# Substitutions in an antibody Fv against a DUF4468 protein

The site on this target, a DUF4468 domain-containing protein from Bacteroidota, mixes two kinds of chemistry. A helix and its neighbouring loops present hydrophobic side chains among acids, lysines and small hydroxyl groups. An antibody has to cover the oily patches without leaving the nearby charges stranded from water.

Target sequence: MKVIQFIMLFTAYLSFGQNQTKENFVLENNQVYWQKVFPRENIQEDSLKSLFETIVLSKFKYSKLDEKQSWLSFDVADDAIDFKKYGGGNFSTGIFAKQAHLYRVVAEFKDNRYRVTISQIQNIDDKVNAVNEPFEEAVTKRGEAFYNSKVAEKGLAIMNTYFTEKFTIPQVYKKKESDW

Starting Fv, heavy and light variable domains: VH: QVQLTESGPGLVAPSQSLSITCTVSGFSLTEAVIHWVRQPPGKGLEWLVVIILEDLKIYNSALKSRLSISKDNSKSQVFLKMNSLQTDDTAMYYCARLLFKSYWGQGTTLTVSS VL: DIELTQSPATLSVTPGDSVSLSCRASQSIYVNLHWYQQKSHESPRLLIKYVSLRQSGIPSRFSGSGSGTDFTLSINSVETEDFGMYFCQQNYEGYWTFGGGTKLEIK

Predicted complex (target, then binder):
């Protein structure tokens, strides 16, 4: 089943009347997902997918990997952001941006571009027997609108910068350290 | 049709240097990910190095001091160089795309013998 | 470095038998485990990637399972064309290693 195609078509219809976007996060049908198109000139679909698998995918502890000709998907079980690296503070940043997350990633590939969709985002509560919090509960008023507080908006901006960085295939790798 | 073809010197004396060429066709080398893998006679596969884009190169840590990889996009060629050859470097040498639409060359044999 | 240990080193079977080949990683590699087949005088061929994703043109009698550190390649009803070497390979955290191989031979 191509969940990506269904989401794409459904998003197009719904974004006309009810969608809100903040920092590449899209609120649609009481659910929040992150979506960004990454352009890259002079590269074919197959090469983009190969670079994504080699460079981007290696940055994750993933499971449930599936792939087809023009897409791949995987689950991330525990992804924590060093929010201070991205300008956050202990008291100025929404708690959701300081938590670890789990989510589903779908990457789609075409000549000269790829698109990443992060969905089913949950905030991890590390207490014993705690239930993880749906991301929508932390960032929206009842799934109807994003919170407009400065603390929440900073949290989304931090996560947007982090995800953008994580999913970028660099144009030119200049090796300054042997971290790879 | 994707194709990779290795070429090398065949026989080399110990302590000398190896240079092996991988010529590719059917895809653009500029954005490709190319590996070198070797197989000593009667033994398993040993990963040597990958080149990703122009300047990201990841080497087998045990061989890092003796290996280098480079490419010439205009000639569709990837080059493997290995210094200070020993007899245990005798192997079949392959260039390959490993995971996404895996393609392997036919290999070229290197014998290191006095 | 992450080591991959394959067992058994040699597996002697009669065509029609079903077999399992083991690959064990020295640390968790999650699902970053791939299987190659190499027949005599041929280059390796990718059979299965990411544990269980069978490649195009690979017969359905080949299947893979496992996660973390323990992985299995299963061949249901071995055919004469299946004899040869089988290697597991991992690429966790941007570094590549191969297992030592299992030889599948006719009994």
């Amino acid at each position: 089943m191509k969940v990506i195609q269904f989401i794409m078509l459904f998003t197009a219809y719904l974004s006309f009347g009810q969608n809100q976007t903040k920092e590449n996060f899209v609120l649609e049908n009481n659910q929040v997902y992150w979506q960004k198109v990454f352009p890259r000139e002079n590269i074919q679909e197959d090469s983009l997918k190969s670079l994504f698998e080699t460079i981007v995918l290696s940055k994750f502890k993933y499971s449930k990997l599936d792939e087809k000709q023009s897409w791949l998907s995987f689950d991330v079980a525990d992804d924590a952001i060093d929010f201070k690296k991205y300008g956050g503070g202990n008291f100025s940043t929404g708690i959701f941006a300081k938590q670890a997350h789990l989510y589903r990633v779908v990457a789609e590939f075409k000549d000269n571009r790829y698109r990443v969709t992060i969905s089913q985002i949950q905030n991890i509560d590390d207490k014993v027997n705690a239930v993880n919090e749906p991301f929508e509960e932390a960032v929206t008023k009842r799934g109807e609108a994003f919170y407009n507080s400065k603390v929440a908006e900073k949290g989304l901006a931090i996560m947007n910068t982090y995800f953008t960085e994580k999913f970028t295939i660099p144009q030119v790798y200049k090796k300054k350290e042997s971290d790879w | 049709q994707v194709q990779l073809t290795e070429s090398g010197p065949g026989l080399v004396a110990p302590s000398q240097s190896l240079s092996i060429t991988c010529t590719v066709s059917g895809f653009s080398l500029t954005e490709a990910v190319i590996h070198w893998v070797r197989q000593p006679p009667g033994k398993g596969l040993e990963w040597l190095v990958v080149i990703i884009l122009e300047d990201l190169k990841i080497y087998n840590s045990a061989l890092k001091s003796r290996l280098s990889i480079s490419k010439d996009n205009s000639k569709s060629q990837v080059f493997l160089k290995m210094n200070s050859l020993q007899t245990d470097d005798t192997a079949m040498y392959y260039c390959a795309r490993l995971l996404f639409k895996s393609y392997w060359g036919q290999g070229t044999t290197l014998t290191v013998s006095s | 470095d992450i080591e991959l240990t394959q067992s058994p080193a040699t597996l002697s079977v009669t065509p029609g038998d079903s077999v399992s080949l083991s690959c064990r990683a020295s640390q968790s590699i999650y699902v970053n485990l791939h299987w190659y087949q190499q027949k005599s005088h041929e280059s390796p061929r990718l059979l299965i990637k990411y544990v269980s994703l069978r490649q195009s043109g690979i017969p359905s009698r080949f299947s893979g399972s496992g996660s973390g550190t323990d992985f299995t390649l299963s061949i249901n009803s071995v055919e004469t064309e299946d004899f040869g070497m089988y290697f597991c390979q991992q690429n966790y955290e941007g570094y590549w290693t191969f297992g030592g191989g299992t030889k599948l031979e006719i009994k």

Numbering is sequential along each chain. All structures and outcomes here come from computational prediction, judged at the interface, and none is measured. Each step is compared with the current lead, initially the starting Fv.

## Step 1

Light N32->A + light E93->G gives what is predicted to be a far better binder. In CDR-L1, light N32 hydrogen-bonds to target Y62 and rests against it, whereas alanine only grazes the ring. Light 93, in CDR-L3, skims target S58 both before and after. Light V31 gains contact with target S63.

Smaller side chains may let the loops settle closer, or spare polar groups the cost of leaving water, but the contacts do not say which substitution matters. Both carry forward in the new lead.

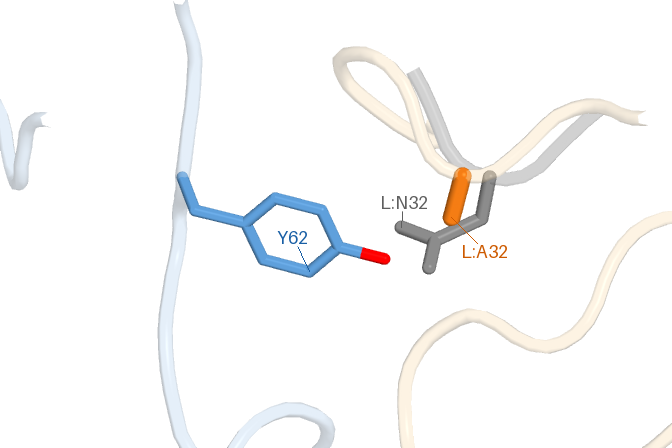
Light N32->A beside target Y62, with the old side chain gray, the new one orange and target residues blue. Each close-up shows one of several predicted models, with close polar atoms joined by dashes; the text follows the consensus of the predictions, so the two can differ.

## Step 2

I'd call heavy V33->L + light A32->P a heavy loss for predicted binding. Heavy 33, in CDR-H1, still meets target T54, and proline grazes target Y62 as alanine does. The changes appear around them: heavy I52 leaves target T54, light V31 leaves target S63, and light Y50 leaves target Y62. Light K49 also comes close to the like charge of target K49. Either leucine's bulk or proline's rigid backbone could be displacing the neighbours.

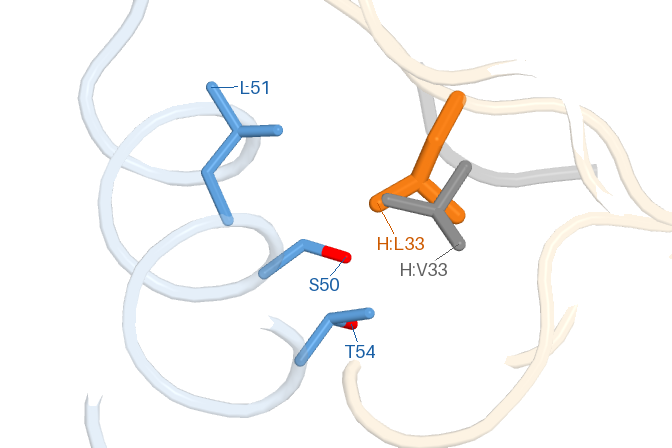
Heavy V33->L with target S50, L51 and T54.

## Step 3

After heavy D55->E + light Y50->F, the modelled Fv likely binds as before. In CDR-H2, heavy D55 contacts target Y173 and hydrogen-bonds to its backbone; the longer glutamate only brushes target K174. In CDR-L2, phenylalanine keeps the tyrosine's contacts with target L57, Y62 and L65. This suggests that the ring matters more than its hydroxyl. The lead stays.

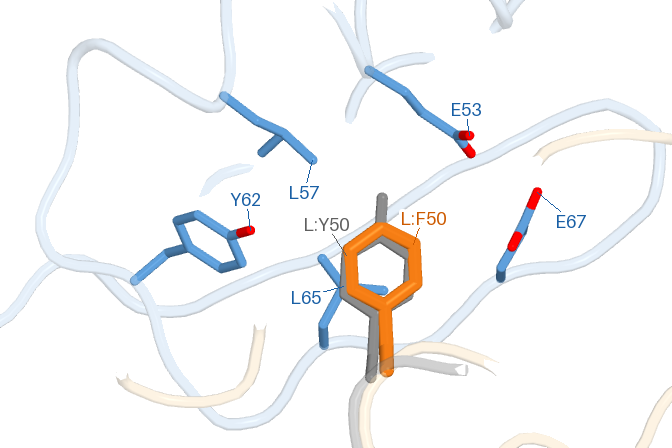
Light Y50->F among target E53, L57, Y62, L65 and E67.

## Step 4

Against the current lead, light Y50->G + light L53->G is predicted to be far worse. Light Y50 covers target L57, Y62 and L65, and light L53 adds to the cover on target L65. With glycine at both positions, the model finds no reliable binding arrangement. Stripping these side chains probably removes a major hydrophobic anchor, and may loosen CDR-L2 as well.

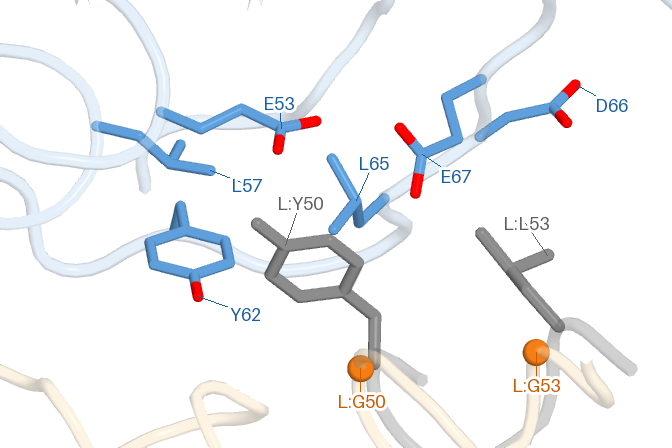
Light Y50->G + light L53->G with target E53, L57, Y62, L65, D66 and E67.

## Step 5

Heavy L53->T + heavy F100->R is computed to give a much poorer binder. Heavy L53, in CDR-H2, lies against target L51, while threonine holds no consistent contact. In CDR-H3, heavy F100 spans target D46, K49 and S50; arginine keeps only D46, forming a salt bridge with it.

Heavy K101 loses its own bridge to that aspartate, so the new charge pair seems merely to replace an old one. Light K49 gains packing on target E67, but heavy V33 comes off target T54.

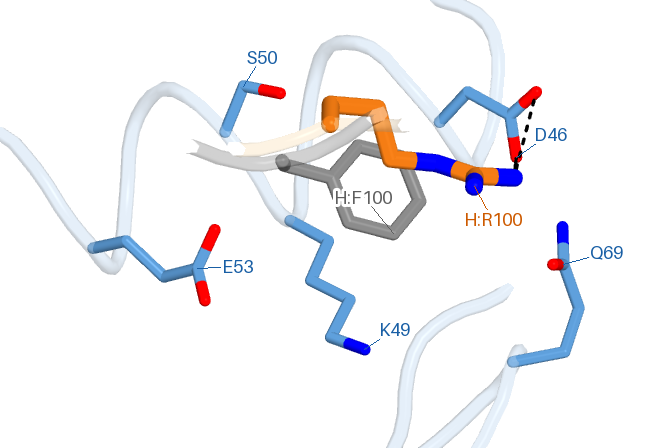
Heavy F100->R with target D46, K49, S50, E53 and Q69.

## Step 6

I'd count heavy L53->S + light A32->V as a large setback for expected binding. Serine trades the leucine's contact with target L51 for one with target V172. Valine presses on target Y62, which alanine only grazes. More contact at light 32 is therefore no guarantee of improvement. The lost cover on target L51 or crowding by the branched valine could explain the result.

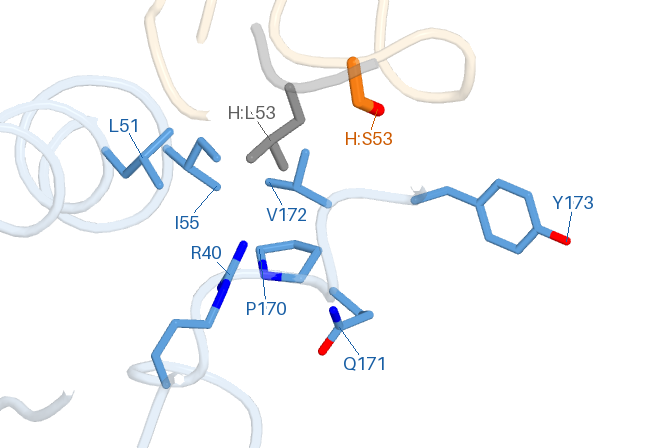
Heavy L53->S with nearby target residues, including L51, I55, P170 and V172.

## Step 7

After heavy I52->D + light Y50->L, predicted binding is far looser. In the lead, heavy I52 of CDR-H2 sits on target T54 and I55, and light Y50 on target L57, Y62 and L65. The variant has no trustworthy pose, so its contacts cannot be read. Aspartate would bring charge to a largely nonpolar spot, and leucine lacks the broad face of a ring. Either could be responsible.

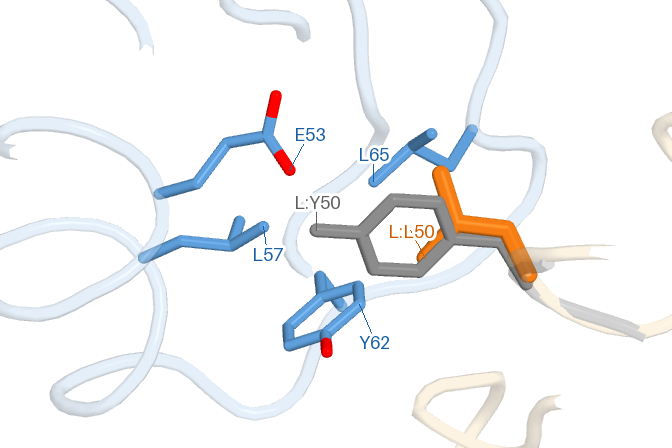
Light Y50->L, laid onto the earlier design's pose, with target E53, L57, Y62 and L65.

## Step 8

Compared with the current lead, light Y30->F + light N91->R is predicted to be about equivalent. Either ring at light 30, in CDR-L1, lies against target K61. In CDR-L3, light N91 only skims target Y62, whereas arginine reaches target S58 and hydrogen-bonds to the backbone of target T54. Light Y92 also gains a hydrogen bond to the backbone of target F60. These bonds may only repay the cost of desolvating the arginine. Neither substitution is kept.

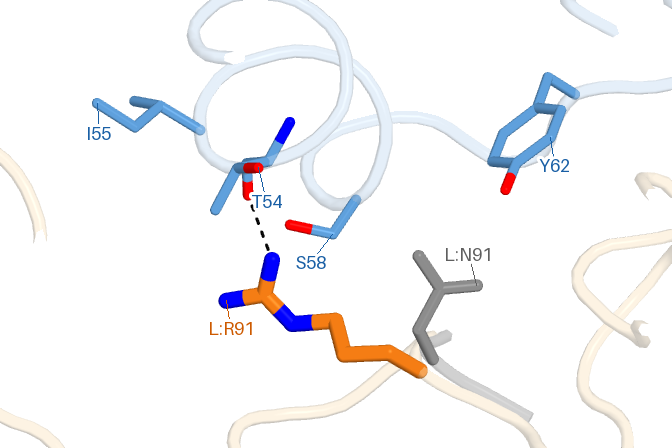
Light N91->R with target T54, I55, S58 and Y62.

## Step 9

Heavy E31->Y + light Y92->F gives a better binder in the prediction. Heavy E31, in CDR-H1, touches target I43 and forms a salt bridge with target R40. Tyrosine gives up the bridge but stretches across target I43, L51 and V172. At light 92, faint contact with target F60 and K61 becomes firm packing on K61.

An aromatic ring plausibly gains more from this hydrophobic cluster than glutamate does from its charge pair, though light F92 may contribute too. Both substitutions join the lead.

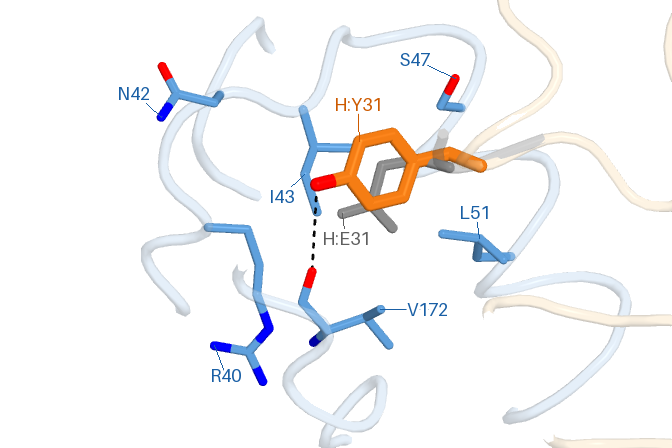
Heavy E31->Y with target R40, N42, I43, S47, L51 and V172.

## Step 10

I'd call heavy T30->D + light G93->L neutral for predicted binding. Heavy 30 stays at the fringe of target K174, with no salt bridge from the new acid. Leucine extends glycine's faint contact with target S58 to K59 and F60, while light W96 loses target T54. Both substituted positions appear peripheral, and the lead is unchanged.

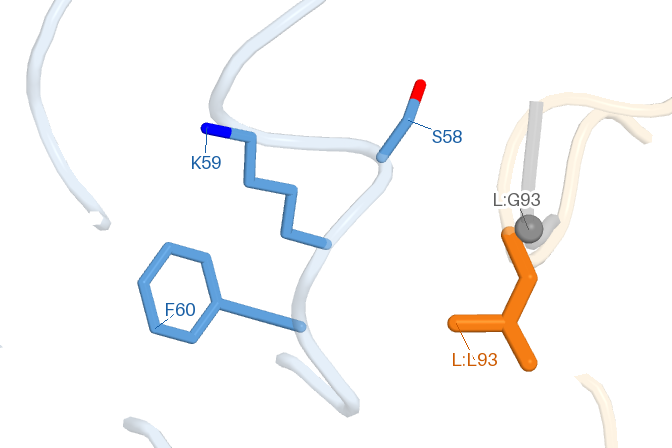
Light G93->L beside target S58, K59 and F60.

## Step 11

After heavy L53->M + heavy L56->N, the Fv is expected to bind much as before. Methionine preserves the leucine's contacts with target L51 and V172, as a flexible hydrophobic side chain of similar size might. Asparagine retains only a trace of heavy L56's contact with target I55, which suggests that this contact is dispensable. The lead stays.

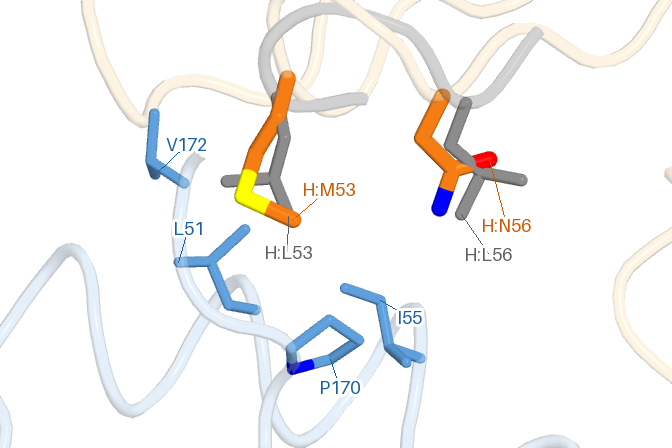
Heavy L53->M + heavy L56->N with target L51, I55, P170 and V172.

## Step 12

Against the current lead, heavy V33->I + light A32->P computes as far worse. Isoleucine adds target S50 and L51 to valine's contact with target T54, and proline again only grazes target Y62. Meanwhile heavy L56 leaves target I55, heavy F100 leaves target S50, and heavy K101 loses its bridge to target D46. The extra methyl may prop the heavy chain off the helix, but proline, shared with step 2, could account for both results.

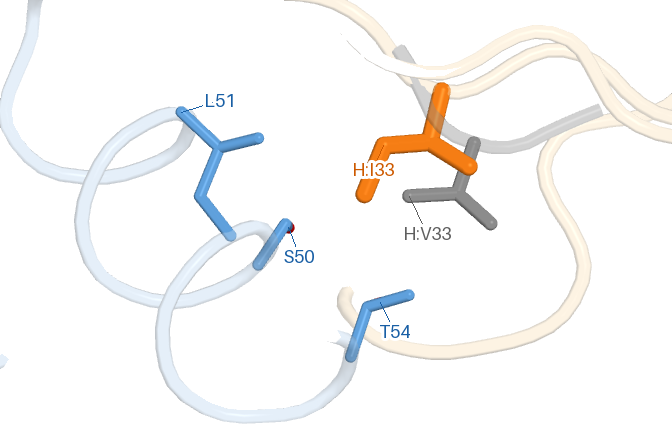
Heavy V33->I with target S50, L51 and T54.

## Step 13

Heavy T30->N + light A32->L yields a much weaker binder in the model. Asparagine loses heavy T30's faint contact with target K174. Leucine goes beyond alanine's light touch to press on target S58 and Y62. Light L53 gains target D66 and light G93 forms a backbone hydrogen bond with target S58, but light Y50 loses target Y62 and light F92 loses target K61.

Since heavy 30 tolerates a change in step 10, I suspect that the leucine wedges these rings away from their partners.

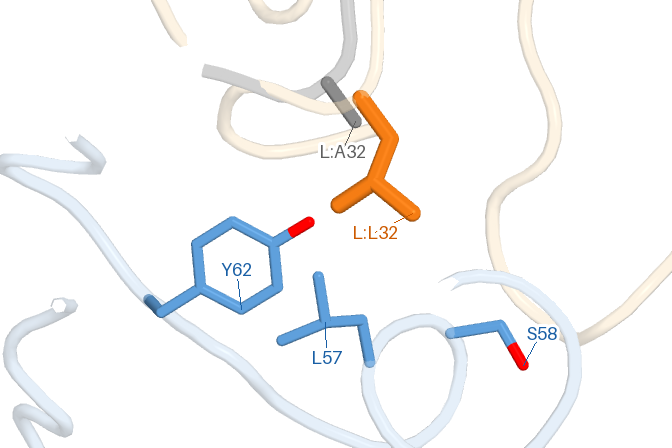
Light A32->L with target L57, S58 and Y62.

## Step 14

I'd rate heavy V33->L + light Y30->E a major loss for modelled binding. The pose shifts. Heavy 33 moves from target T54 to target Q99. Light 30 leaves target K61 for target K141 and Y147, with a hydrogen bond to the backbone of target N148. Heavy I52, L56 and F100 lose target T54, I55 and K49, respectively.

The new contacts probably reflect the displacement more than any good fit. Added bulk at heavy 33 or the missing ring at light 30 could be the trigger.

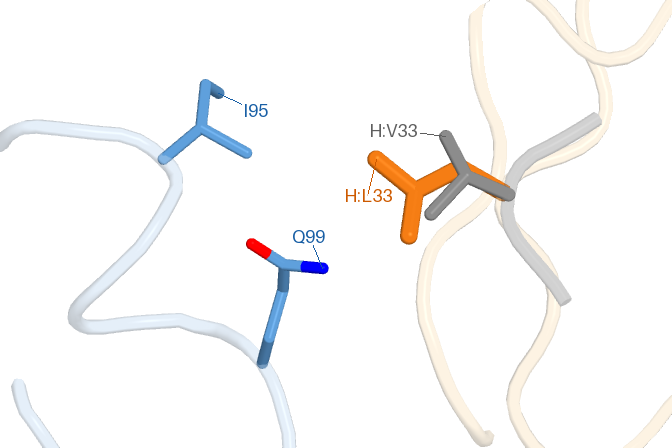
Heavy V33->L, with the old binder laid onto the new pose, near target I95 and Q99.

## Step 15

After heavy Y31->E + light L53->Q, the Fv is predicted to bind more loosely. Glutamate keeps target I43 but loses the ring's contacts with target L51 and V172. Glutamine swaps leucine's packing on target L65 for a hydrogen bond to its backbone. Heavy L53 gains target P170 and heavy K101 packs against target D46, evidently without making up the difference. The result fits a benefit from heavy Y31, though the light substitution prevents a clean test.

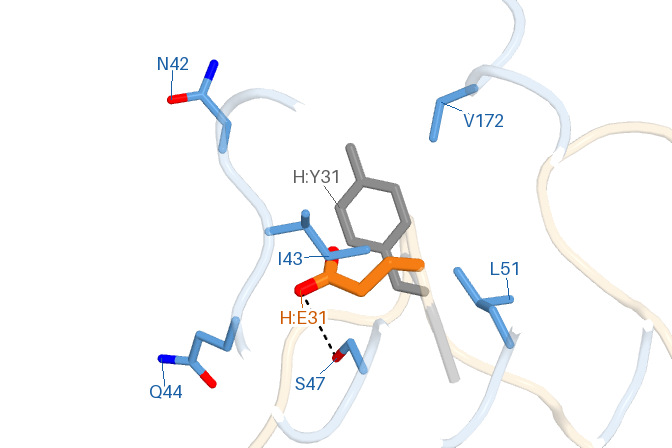
Heavy Y31->E with target N42, I43, Q44, S47, L51 and V172.

## Step 16

Compared with the current lead, heavy E54->R + light F92->N is expected to be far worse. Heavy E54, in CDR-H2, only brushes target V172, and arginine makes no lasting contact. Asparagine loses the phenylalanine's hold on target K61, and light L53 slips off target L65. The lost ring may matter, as may a positive charge near target K174 and K175, although no direct repulsion appears.

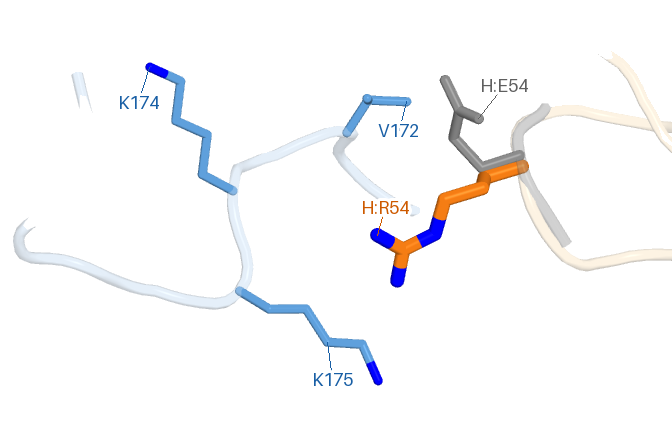
Heavy E54->R near target V172, K174 and K175.

## The final design

The best design is the lead from step 9, carrying heavy E31->Y + light N32->A + light E93->G + light Y92->F. It is predicted to bind far better than the start, with a confidently modelled interface.

Final sequence: VH: QVQLTESGPGLVAPSQSLSITCTVSGFSLTYAVIHWVRQPPGKGLEWLVVIILEDLKIYNSALKSRLSISKDNSKSQVFLKMNSLQTDDTAMYYCARLLFKSYWGQGTTLTVSS VL: DIELTQSPATLSVTPGDSVSLSCRASQSIYVALHWYQQKSHESPRLLIKYVSLRQSGIPSRFSGSGSGTDFTLSINSVETEDFGMYFCQQNFGGYWTFGGGTKLEIK

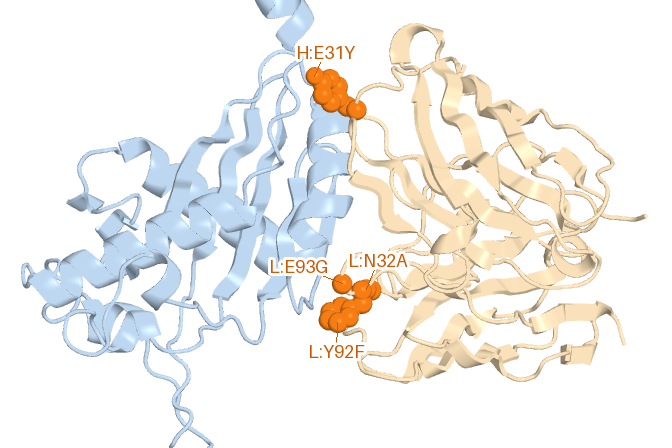
The final complex, with the target pale blue, the binder pale orange and side chains that differ from the start as orange spheres.

## What this target wants

The predictions favor hydrophobic cover on both sides of the helix. On the heavy chain, that means tyrosine at 31 over target I43, L51 and V172, leucine or methionine at 53, and V33 and I52 against target T54. On the light chain, it means an aromatic ring at 50 over target L57, Y62 and L65, supported by L53, with rings at 30 and 92 along target K61.

The favored design also keeps heavy F100 on the helix and retains salt bridges from heavy K101 to target D46 and from light K49 to target E53 and E67. Heavy 30, 55 and 56 and light 93 appear more forgiving.

The predictions favor alanine at light 32 and valine at heavy 33, since every variant that enlarges either fares much worse. They also argue against proline at light 32 and against replacing the main hydrophobic contacts with small or polar residues, even where a new hydrogen bond or salt bridge results. Because all substitutions come in pairs, these preferences for individual positions remain inferences.